# Binding a Bacterial Acyl-CoA Thioesterase: A Walk Along the Interface

## The chemical problem

The target is an acyl-CoA thioesterase from bacteria, and the sequence may be one domain of it. Its binding site mixes two kinds of surface. One is a helix where greasy side chains sit beside charged ones. The other is a strand rich in aromatic groups, whose backbone can pair with a binder strand. A binder must cover the greasy parts without stranding charge there. The 87-residue minibinder used here offers two helices and two strands near the site.

Target sequence: MMPRDTNAQGTIFGGVILSYIDQAGAIEARRQGANIMLTVAMDKITFHQPVFVGDLVSFWTETIRIGNTSITVKVVVDVFRGNGSAQKLLVTEAQVVYVNVGEDRKPAPIRRAG

Starting binder sequence: DRNSPRLILFFNEALRRRLADPDGFAAKLERIIRDARASRLEIFPNDFDASSSSITDEDRALLRRVAELLRRSLADRGEPFEIEIVQ

Structure prediction before any mutation:
Amino acid sequence: MMPRDTNAQGTIFGGVILSYIDQAGAIEARRQGANIMLTVAMDKITFHQPVFVGDLVSFWTETIRIGNTSITVKVVVDVFRGNGSAQKLLVTEAQVVYVNVGEDRKPAPIRRAG
Amino acid sequence: DRNSPRLILFFNEALRRRLADPDGFAAKLERIIRDARASRLEIFPNDFDASSSSITDEDRALLRRVAELLRRSLADRGEPFEIEIVQ
């Protein structure tokens, strides 16, 4: 029986990685002042490397742009292989756009953290 | 400052396996943090599976040991470094 997040080759499904990219980007967006947010776009996802069970997966976030109601976050995904190798391999880069919304679920201005 | 990268790890089974050797894991993280000049490390629970806790008390104790080793080994940088193990 395969682990729920892998295929028969022990590779982590790309959809799982996409969900972590979204979570990492949202963490960064919240730091920048978004509170309740909707993911509205995720661009340019190409997987350059597989991710295997046992890999250490790292997510590097950087805010690219803060608009009135939106935040664009760059997320870079790297792996270190589970065999103990120190070699860092680029898995993918993505840009994710989040829209901050109010209680009525309409776009709302981002209030900067002081 | 704003151009320092932030490192995010999600706690899962792969990370838990690394905690079998917490000193070795801390040394690897230190190398990664120094190479990238990272300003912050956050380790989040895997709440992808909302039906279960992914972090046990034993896992938290091992993560705290890793965090203590990292804080000690990175103290000489002169730059602030923040580490948080999120509930």
């Amino acid at each position: 029986m395969m682990p729920r997040d892998t295929n028969a080759q022990g590779t982590i499904f790309g959809g799982v990685i996409l969900s972590y990219i979204d979570q990492a980007g949202a963490i960064e967006a919240r730091r920048q002042g978004a509170n309740i947010m909707l993911t509205v776009a995720m661009d340019k996802i190409t997987f350059h490397q597989p991710v295997f069970v046992g890999d250490l997966v790292s997510f590097w976030t950087e805010t690219i742009r803060i608009g009135n109601t939106s935040i664009t976050v760059k997320v870079v995904v790297d792996v270190f292989r589970g065999n103990g190798s120190a070699q860092k391999l680029l898995v993918t880069e993505a840009q994710v756009v989040y829209v901050n919304v109010g209680e009525d679920r309409k776009p709302a201005p981002i209030r900067r953290a002081g | 400052d704003r151009n320092s990268p932030r490192l995010i790890l999600f706690f899962n089974e792969a990370l838990r396996r690394r905690l079998a050797d917490p000193d070795g894991f801390a040394a690897k993280l230190e190398r990664i943090i120094r190479d990238a000049r990272a300003s912050r490390l956050e380790i989040f629970p895997n709440d992808f599976d909302a039906s279960s806790s992914s972090i046990t008390d034993e896992d938290r104790a091992l993560l705290r040991r890793v965090a203590e080793l990292l804080r000690r080994s990175l103290a000489d940088r002169g730059e602030p470094f923040e580490i948080e193990i999120v509930q």

In the starting binder, L7, I8, L9 and F10 on strand 1 face the target's S58, F59, L56 and Y20, while L29 and I32 on helix 2 lean on the target's L56. Every structure here is predicted, and every verdict on binding is also computed, from a structure prediction model's scoring of the interface; nothing is measured.

## Helix 2 and the strands over L56, S58 and W60

The first mutant, L29G, trims a leucine in the middle of the binder's helix 2 to glycine. It is disfavored by the calculation. L29 rests against the target's L56, and the model finds no placement for G29 that it trusts. Glycine has no side chain to offer a greasy neighbor, which may be the cost. The starting design remains the current lead.

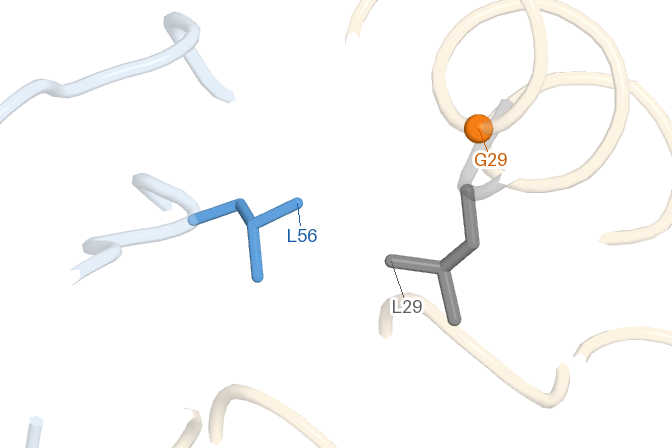
L29G, with the old side chain in gray, the new residue in orange and the target's L56 in blue. Each close-up shows one of several predicted models, with close polar atoms joined by dashes; some don't hold up in repeat predictions, and the text doesn't count them.

The next mutant, L7I+E42R+I43Y+N46I, alters strand 1, strand 2 and the loop after it. It is predicted to bind worse than the current lead. Only L7 has a firm contact to lose, with the target's S58; N46 makes a passing contact with the target's R4, and E42 and I43 have no steady partner. The new pose is too uncertain to read, so the four substitutions cannot be told apart.

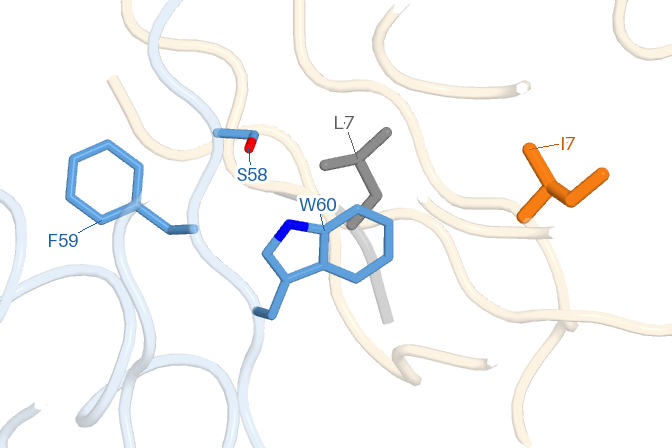
L7I, laid onto the earlier design's pose near the target's S58, F59 and W60.

A36G shortens an alanine near the end of helix 2. This substitution is strongly favored by the calculation. Residue 36 makes only light contact with the target's W60 before and after, so the reason lies elsewhere. The whole pose shifts, and the binder's R2 now hydrogen-bonds to the target's Q32 and lies against it, though close to the like charge of R31. The smaller residue may permit that shift, but the contacts don't prove it. G36 is carried forward in the new current lead.

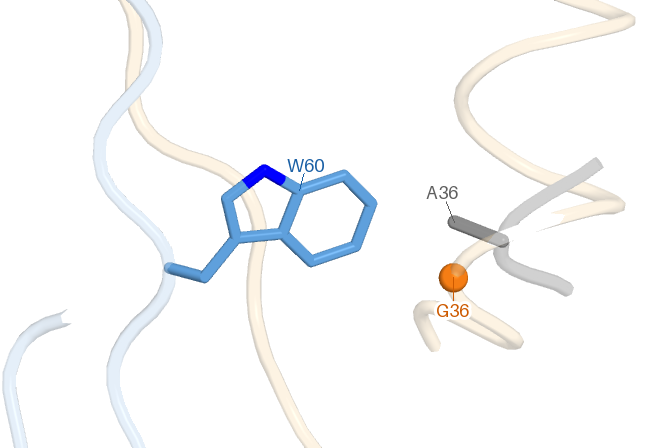
A36G beside the target's W60.

## Strand 1 beside the target's helix

R6S+A14K changes strand 1 and helix 1. The pair is predicted to be harmless, with no clear change. R6 has a salt bridge to the target's E28 and lies along R31, a like charge. S6 keeps a hydrogen bond to E28 and the backbone pairing with T61. K14 reaches past the target's G54, which A14 already touched, to D55 and L56. Elsewhere, the binder's N12 and R40 gain contacts while R2 and R18 lose some, so gains and losses may roughly cancel. The lead stays as it was.

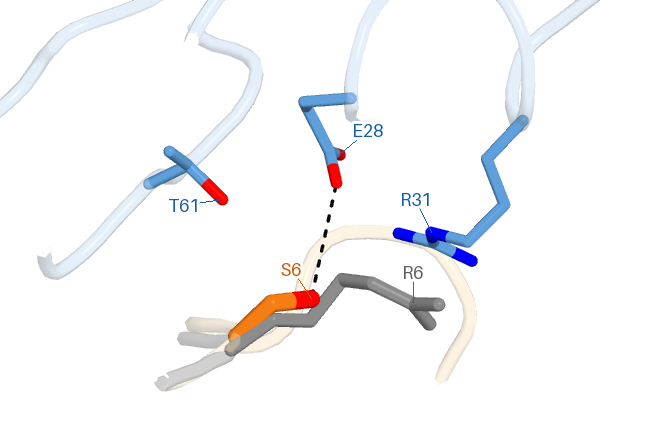
R6S near the target's E28, R31 and T61.

I33Y+D47L+S52M places larger side chains on helix 2 and in the loop after strand 2. The mutant is predicted to be very harmful. Yet I33 only grazes the target's W60, D47 only grazes Y20, and S52 has no steady partner. Those small contacts don't explain so large a loss, and the new pose is not reliable enough to supply a reason or single out a substitution.

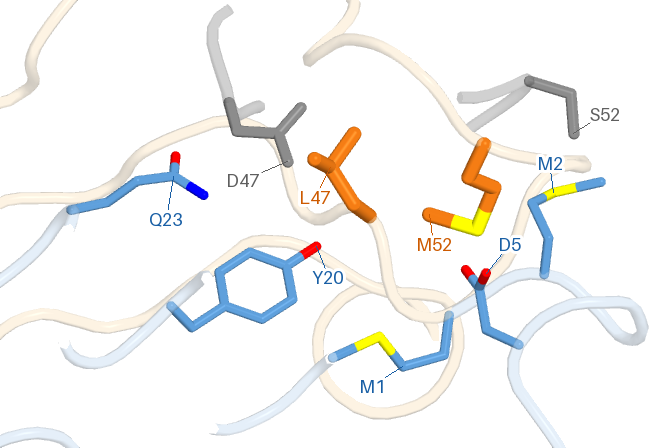
D47L and S52M, laid onto the earlier design's pose near the target's M1, M2, D5, Y20 and Q23.

I8R puts a long, charged side chain in the middle of strand 1. The calculation disfavors it. I8 nestles against the target's A24 and I27, and its backbone pairs with F59. R8 keeps that pairing and the contact with I27, and adds a salt bridge to E28 and a hydrogen bond to T61. It also leaves A24 and comes close to R31. Placing a positive charge among greasy groups and near another positive charge probably costs more than the new polar contacts return.

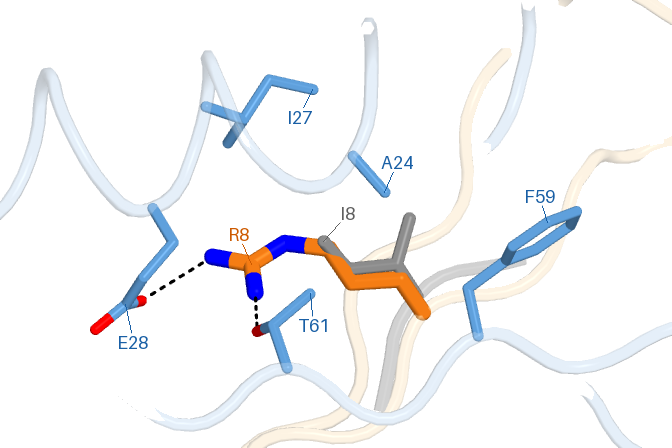
I8R among the target's A24, I27, E28, F59 and T61.

P5L+A38G+E42M changes the loop before strand 1, the loop after helix 2, and strand 2. Together they are predicted to impair binding. L5 settles on the target's W60, which P5 only brushed, while G38 gives up most of A38's hold on the same tryptophan. M42 gains contact with A24 and F59 and backbone pairing with F59. But the pose shifts: R6 loses its backbone pairing with T61, and R2 loses Q32. Those losses may outweigh the gains, though no single substitution can be blamed.

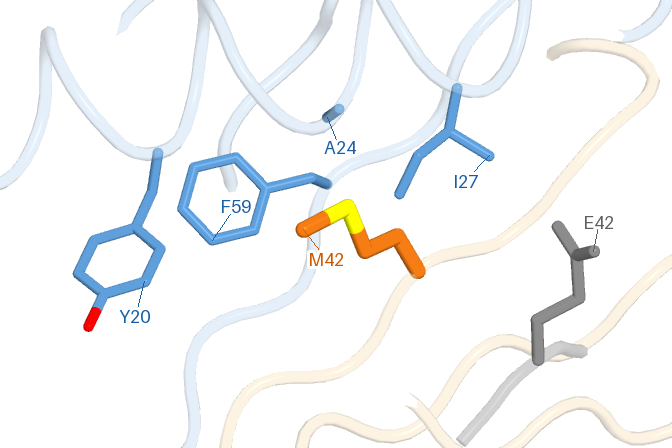
E42M, with the old binder laid onto the new pose, near the target's Y20, A24, I27 and F59.

L7A+L9A+D47Y shortens two strand 1 leucines and enlarges a loop residue. The mutant is predicted to bind far worse. L7 covers the target's S58 and W60, and L9 covers S58; D47 merely grazes Y20. Alanine offers much less greasy surface than leucine, a likely part of the loss. The new pose is uncertain, however, and D47Y came along too.

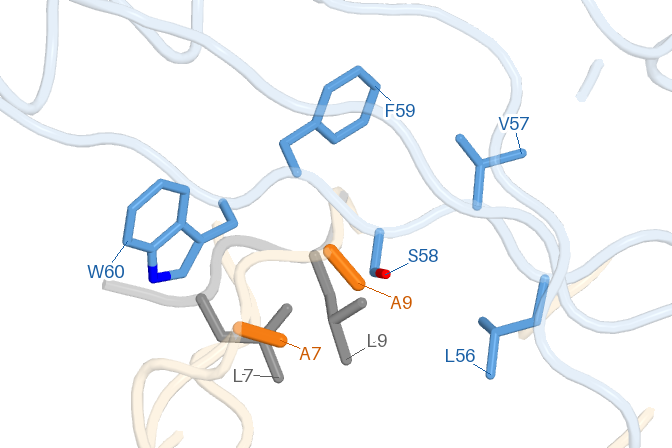
L7A and L9A along the target's strand from L56 to W60.

## The binder's loops and helix 1 around R31, Y20 and G54

R2D+R18I+G36V changes the N-terminal loop, helix 1 and the end of helix 2. It is strongly disfavored by the calculation. R2 reaches the target's Q32 and R112 with its side chain; D2 keeps only a backbone hydrogen bond to R31. I18 trades a hydrogen bond to F80's backbone for contact with L56, and V36 presses on W60. Aspartate's shorter side chain may explain the lost reach, but the large penalty cannot be divided among the three.

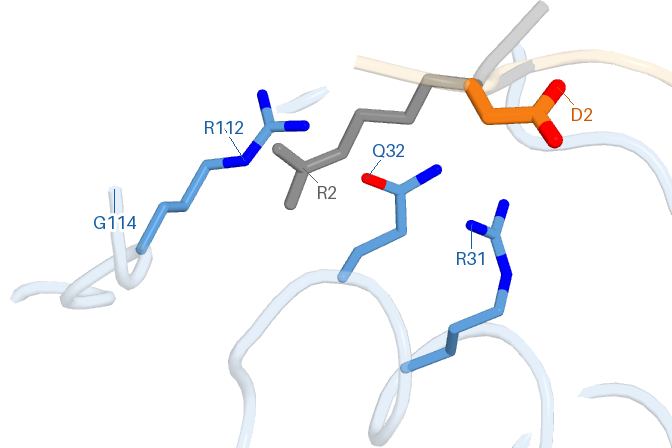
R2D near the target's R31, Q32, R112 and G114.

F25M+F48Y alters helix 2 and the loop after strand 2. The pair is predicted to bind worse. F25 sits against the target's L56, a contact M25 fails to keep. Y48, by contrast, rests on Y20 and Q23, where F48 only skimmed Q23, and the binder's N46 gains a hydrogen bond to Y20. The lost greasy contact at L56 may matter more, but the pair doesn't separate the effects.

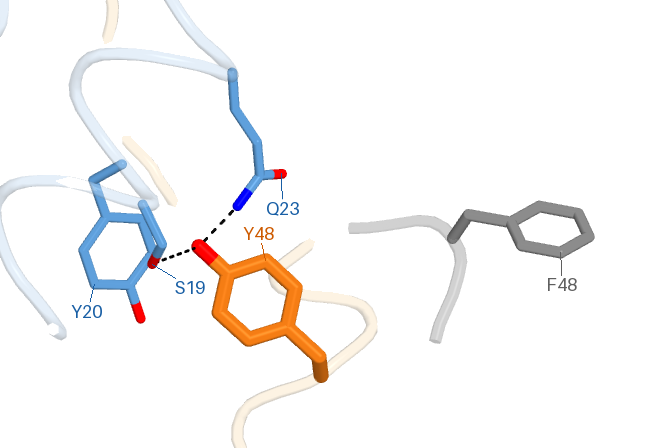
F48Y, with the old binder laid onto the new pose, near the target's S19, Y20 and Q23.

R17L swaps a charged residue on helix 1 for a greasy one. The substitution is predicted to impair binding. R17 has only light contact with the target's V53 and G54, and L17 has no steady contact at all. So slight a loss hardly explains the result, and the contacts offer no better reason.

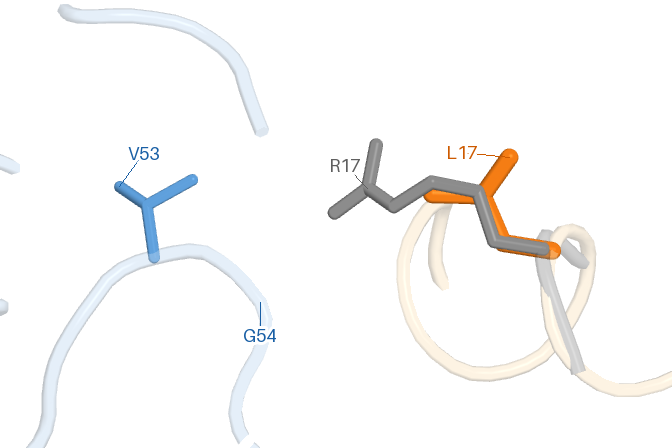
R17L near the target's V53 and G54.

F10I replaces the aromatic residue at the end of strand 1 with a smaller, branched one. It is predicted to be harmful. F10 spans the target's Q23, A24, I27 and F59, whereas I10 touches only Y20 and F59. N46 gains a hydrogen bond to Y20, but R18 loses one to F80's backbone. The smaller side chain probably leaves part of this greasy patch uncovered.

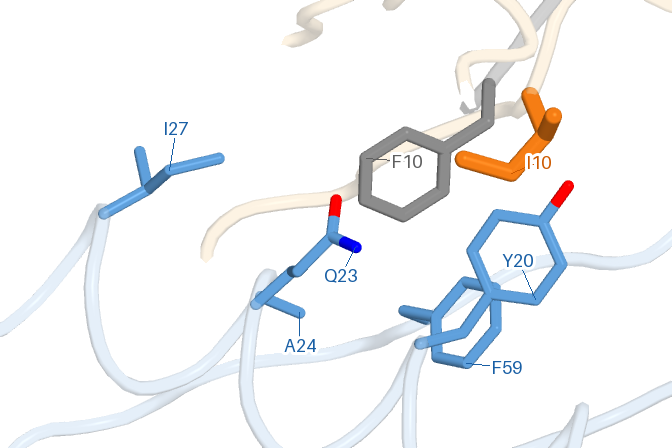
F10I among the target's Y20, Q23, A24, I27 and F59.

N3V+F48Y changes the N-terminal loop and, again, the loop after strand 2. Here the calculation sees no clear change. V3 loses N3's hydrogen bond to the target's Q32 and only brushes E62, while Y48 leans on Y20. Elsewhere, the binder's E42 and E84 form salt bridges with R31, as R2 lets go of Q32. These opposite changes may balance. The lead still differs from the start only at G36.

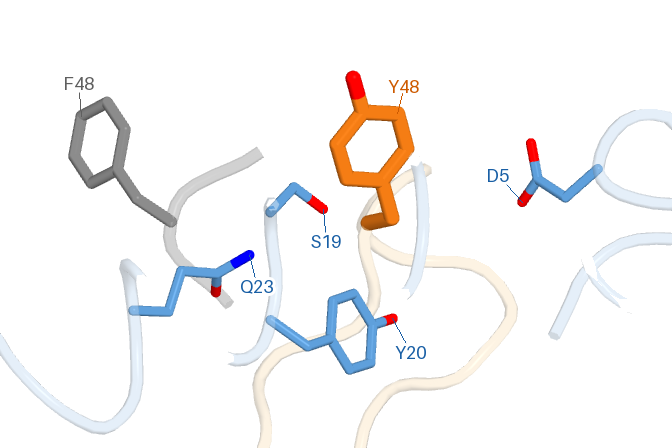
F48Y, with the old binder laid onto the new pose, near the target's D5, S19, Y20 and Q23.

## Strand 1 and the helices, from E28 to G54

D1S+R6L changes the first residue and the start of strand 1. The mutant is predicted to bind better than the current lead. Residue 1 has no steady contact before or after. L6 gives up R6's salt bridge to the target's E28, but keeps its contact with R31 and the backbone pairing with T61. Removing a positive charge beside R31 may help, though D1S hasn't been tested apart. S1 and L6 join G36 in the new lead.

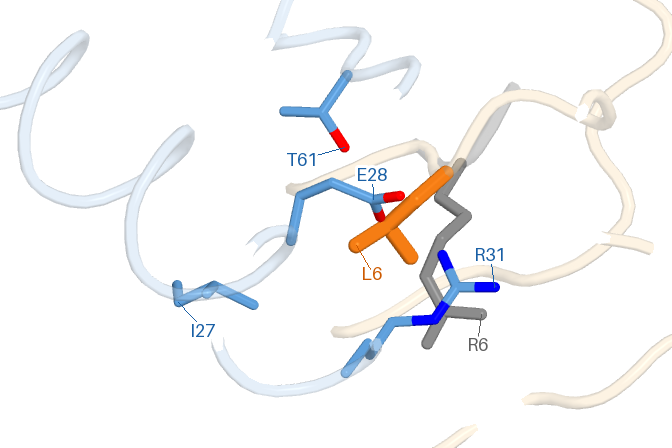
R6L near the target's I27, E28, R31 and T61.

N12D+I32M+I33L+D49N touches two loops and helix 2. This set is favored by the calculation. M32 reaches the target's W60 as well as F80, where I32 met only F80; methionine's longer side chain may allow this. L33 grazes W60 just as I33 did, and D12 and N49 lose light contacts around D55, V53 and G54. N46 also gains a hydrogen bond to Y20, while R18 loses two to the target's backbone. The credit is shared, and all four substitutions enter the new lead.

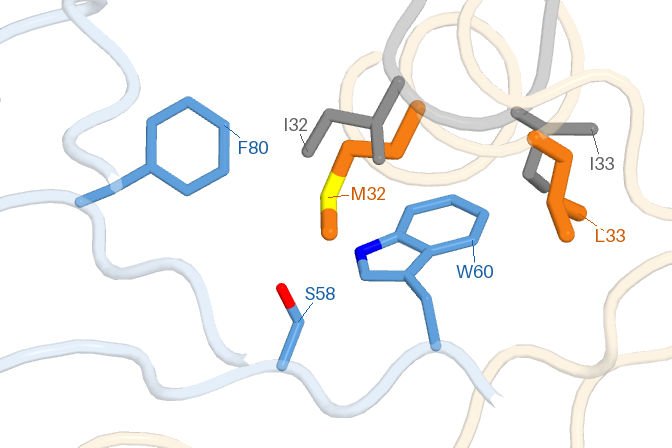
I32M and I33L near the target's S58, W60 and F80.

I8K+E42L returns to the middle of strand 1 and adds a change on strand 2. The mutant is predicted to bind far worse. K8 forms a salt bridge with the target's E28, hydrogen-bonds to T61 and still touches A24 and I27. L42 grazes I27, just as E42 did. As with arginine, the likely trouble is a charge set among greasy neighbors, although E42L may contribute.

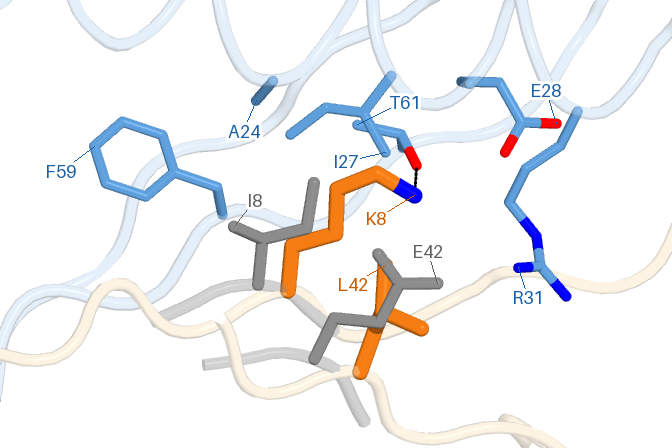
I8K and E42L near the target's A24, I27, E28, R31, F59 and T61.

A14Q+R18N+F25M+G36L spreads across both helices. Together the four are predicted to be harmless, leaving the score about level. Q14 and N18 hydrogen-bond to the target's backbone around G54, M25 rests on L56, and L36 rests on W60. Meanwhile, M32 and A38 let go of W60. The new contacts may simply replace old ones, and the lead is unchanged.

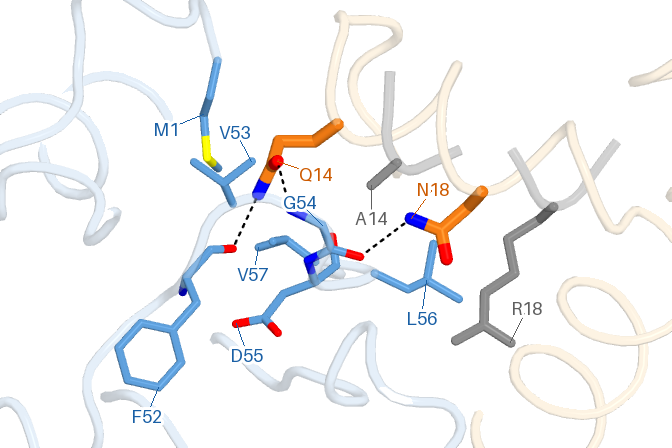
A14Q and R18N along the target's stretch from F52 to V57, with M1 nearby.

I8T tries a small, polar side chain in the middle of strand 1. It is predicted to bind worse. T8 keeps the backbone pairing with the target's F59 but loses I8's contact with A24 and I27. The neighboring L6 moves onto I27 and E28, which doesn't make up the difference. Threonine is probably too polar and too small for this greasy spot.

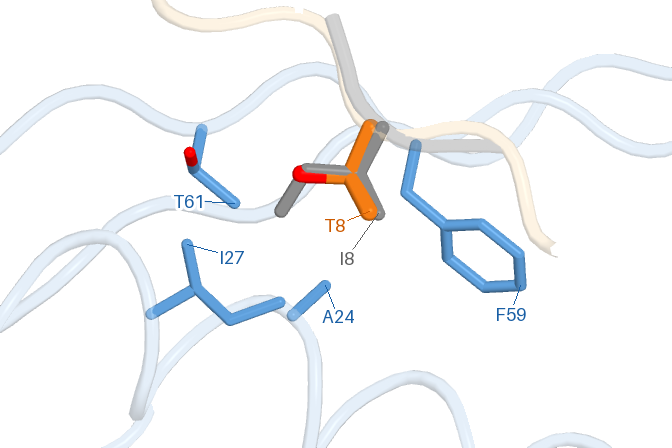
I8T near the target's A24, I27, F59 and T61.

A14S+D35E+F44H changes helix 1, helix 2 and strand 2. The trio is predicted to improve binding. S14 keeps A14's contact with the target's G54 and adds hydrogen bonds to the backbone of G54 and D55. H44 stays against I27, as F44 did, and residue 35 has no steady contact either way. The small polar group at 14 may help, but its share isn't isolated. All three substitutions are carried forward.

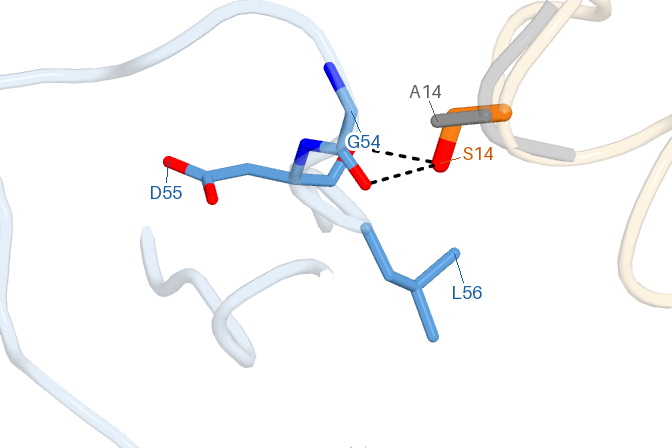
A14S near the target's G54, D55 and L56.

This last mutant is the overall best, and it is predicted to bind far better than the starting design.

Final binder sequence: SRNSPLLILFFDESLRRRLADPDGFAAKLERMLREGRASRLEIHPNDFNASSSSITDEDRALLRRVAELLRRSLADRGEPFEIEIVQ

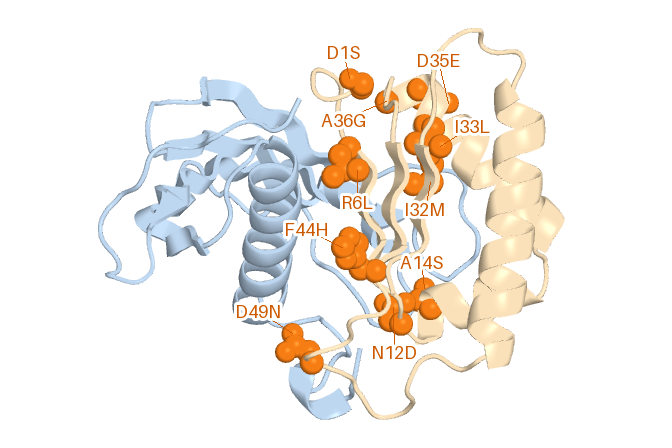
The whole final complex, with the target in pale blue, the binder in pale orange and the side chains that differ from the start as orange spheres.

## What this target wants from a binder

The predictions favor a greasy strand 1 paired with the target's F59 and T61. Position 8 gives the clearest lesson: isoleucine suits A24 and I27, while arginine and threonine each do worse alone, and lysine does far worse alongside E42L. Position 10 favors a broad aromatic side chain over isoleucine. Leucines at 7 and 9 appear worth keeping, though their replacements were only tried in groups. At position 6, leucine belongs to a favored pair, while serine came with no clear change.

On helix 2, leucine at 29 is favored over glycine, and methionine at 32 can reach both W60 and F80. Glycine at 36 brings a large predicted gain, yet leucine there was tolerated within a later group, so bulk isn't always penalized. On helix 1, position 14 accepts several side chains, with serine in a favored trio, and R17 is better kept than changed to leucine.

The main thing to avoid is charge at position 8, even when it finds a partner in E28. More broadly, a new salt bridge or an extra contact doesn't guarantee a better prediction; what it displaces matters as much.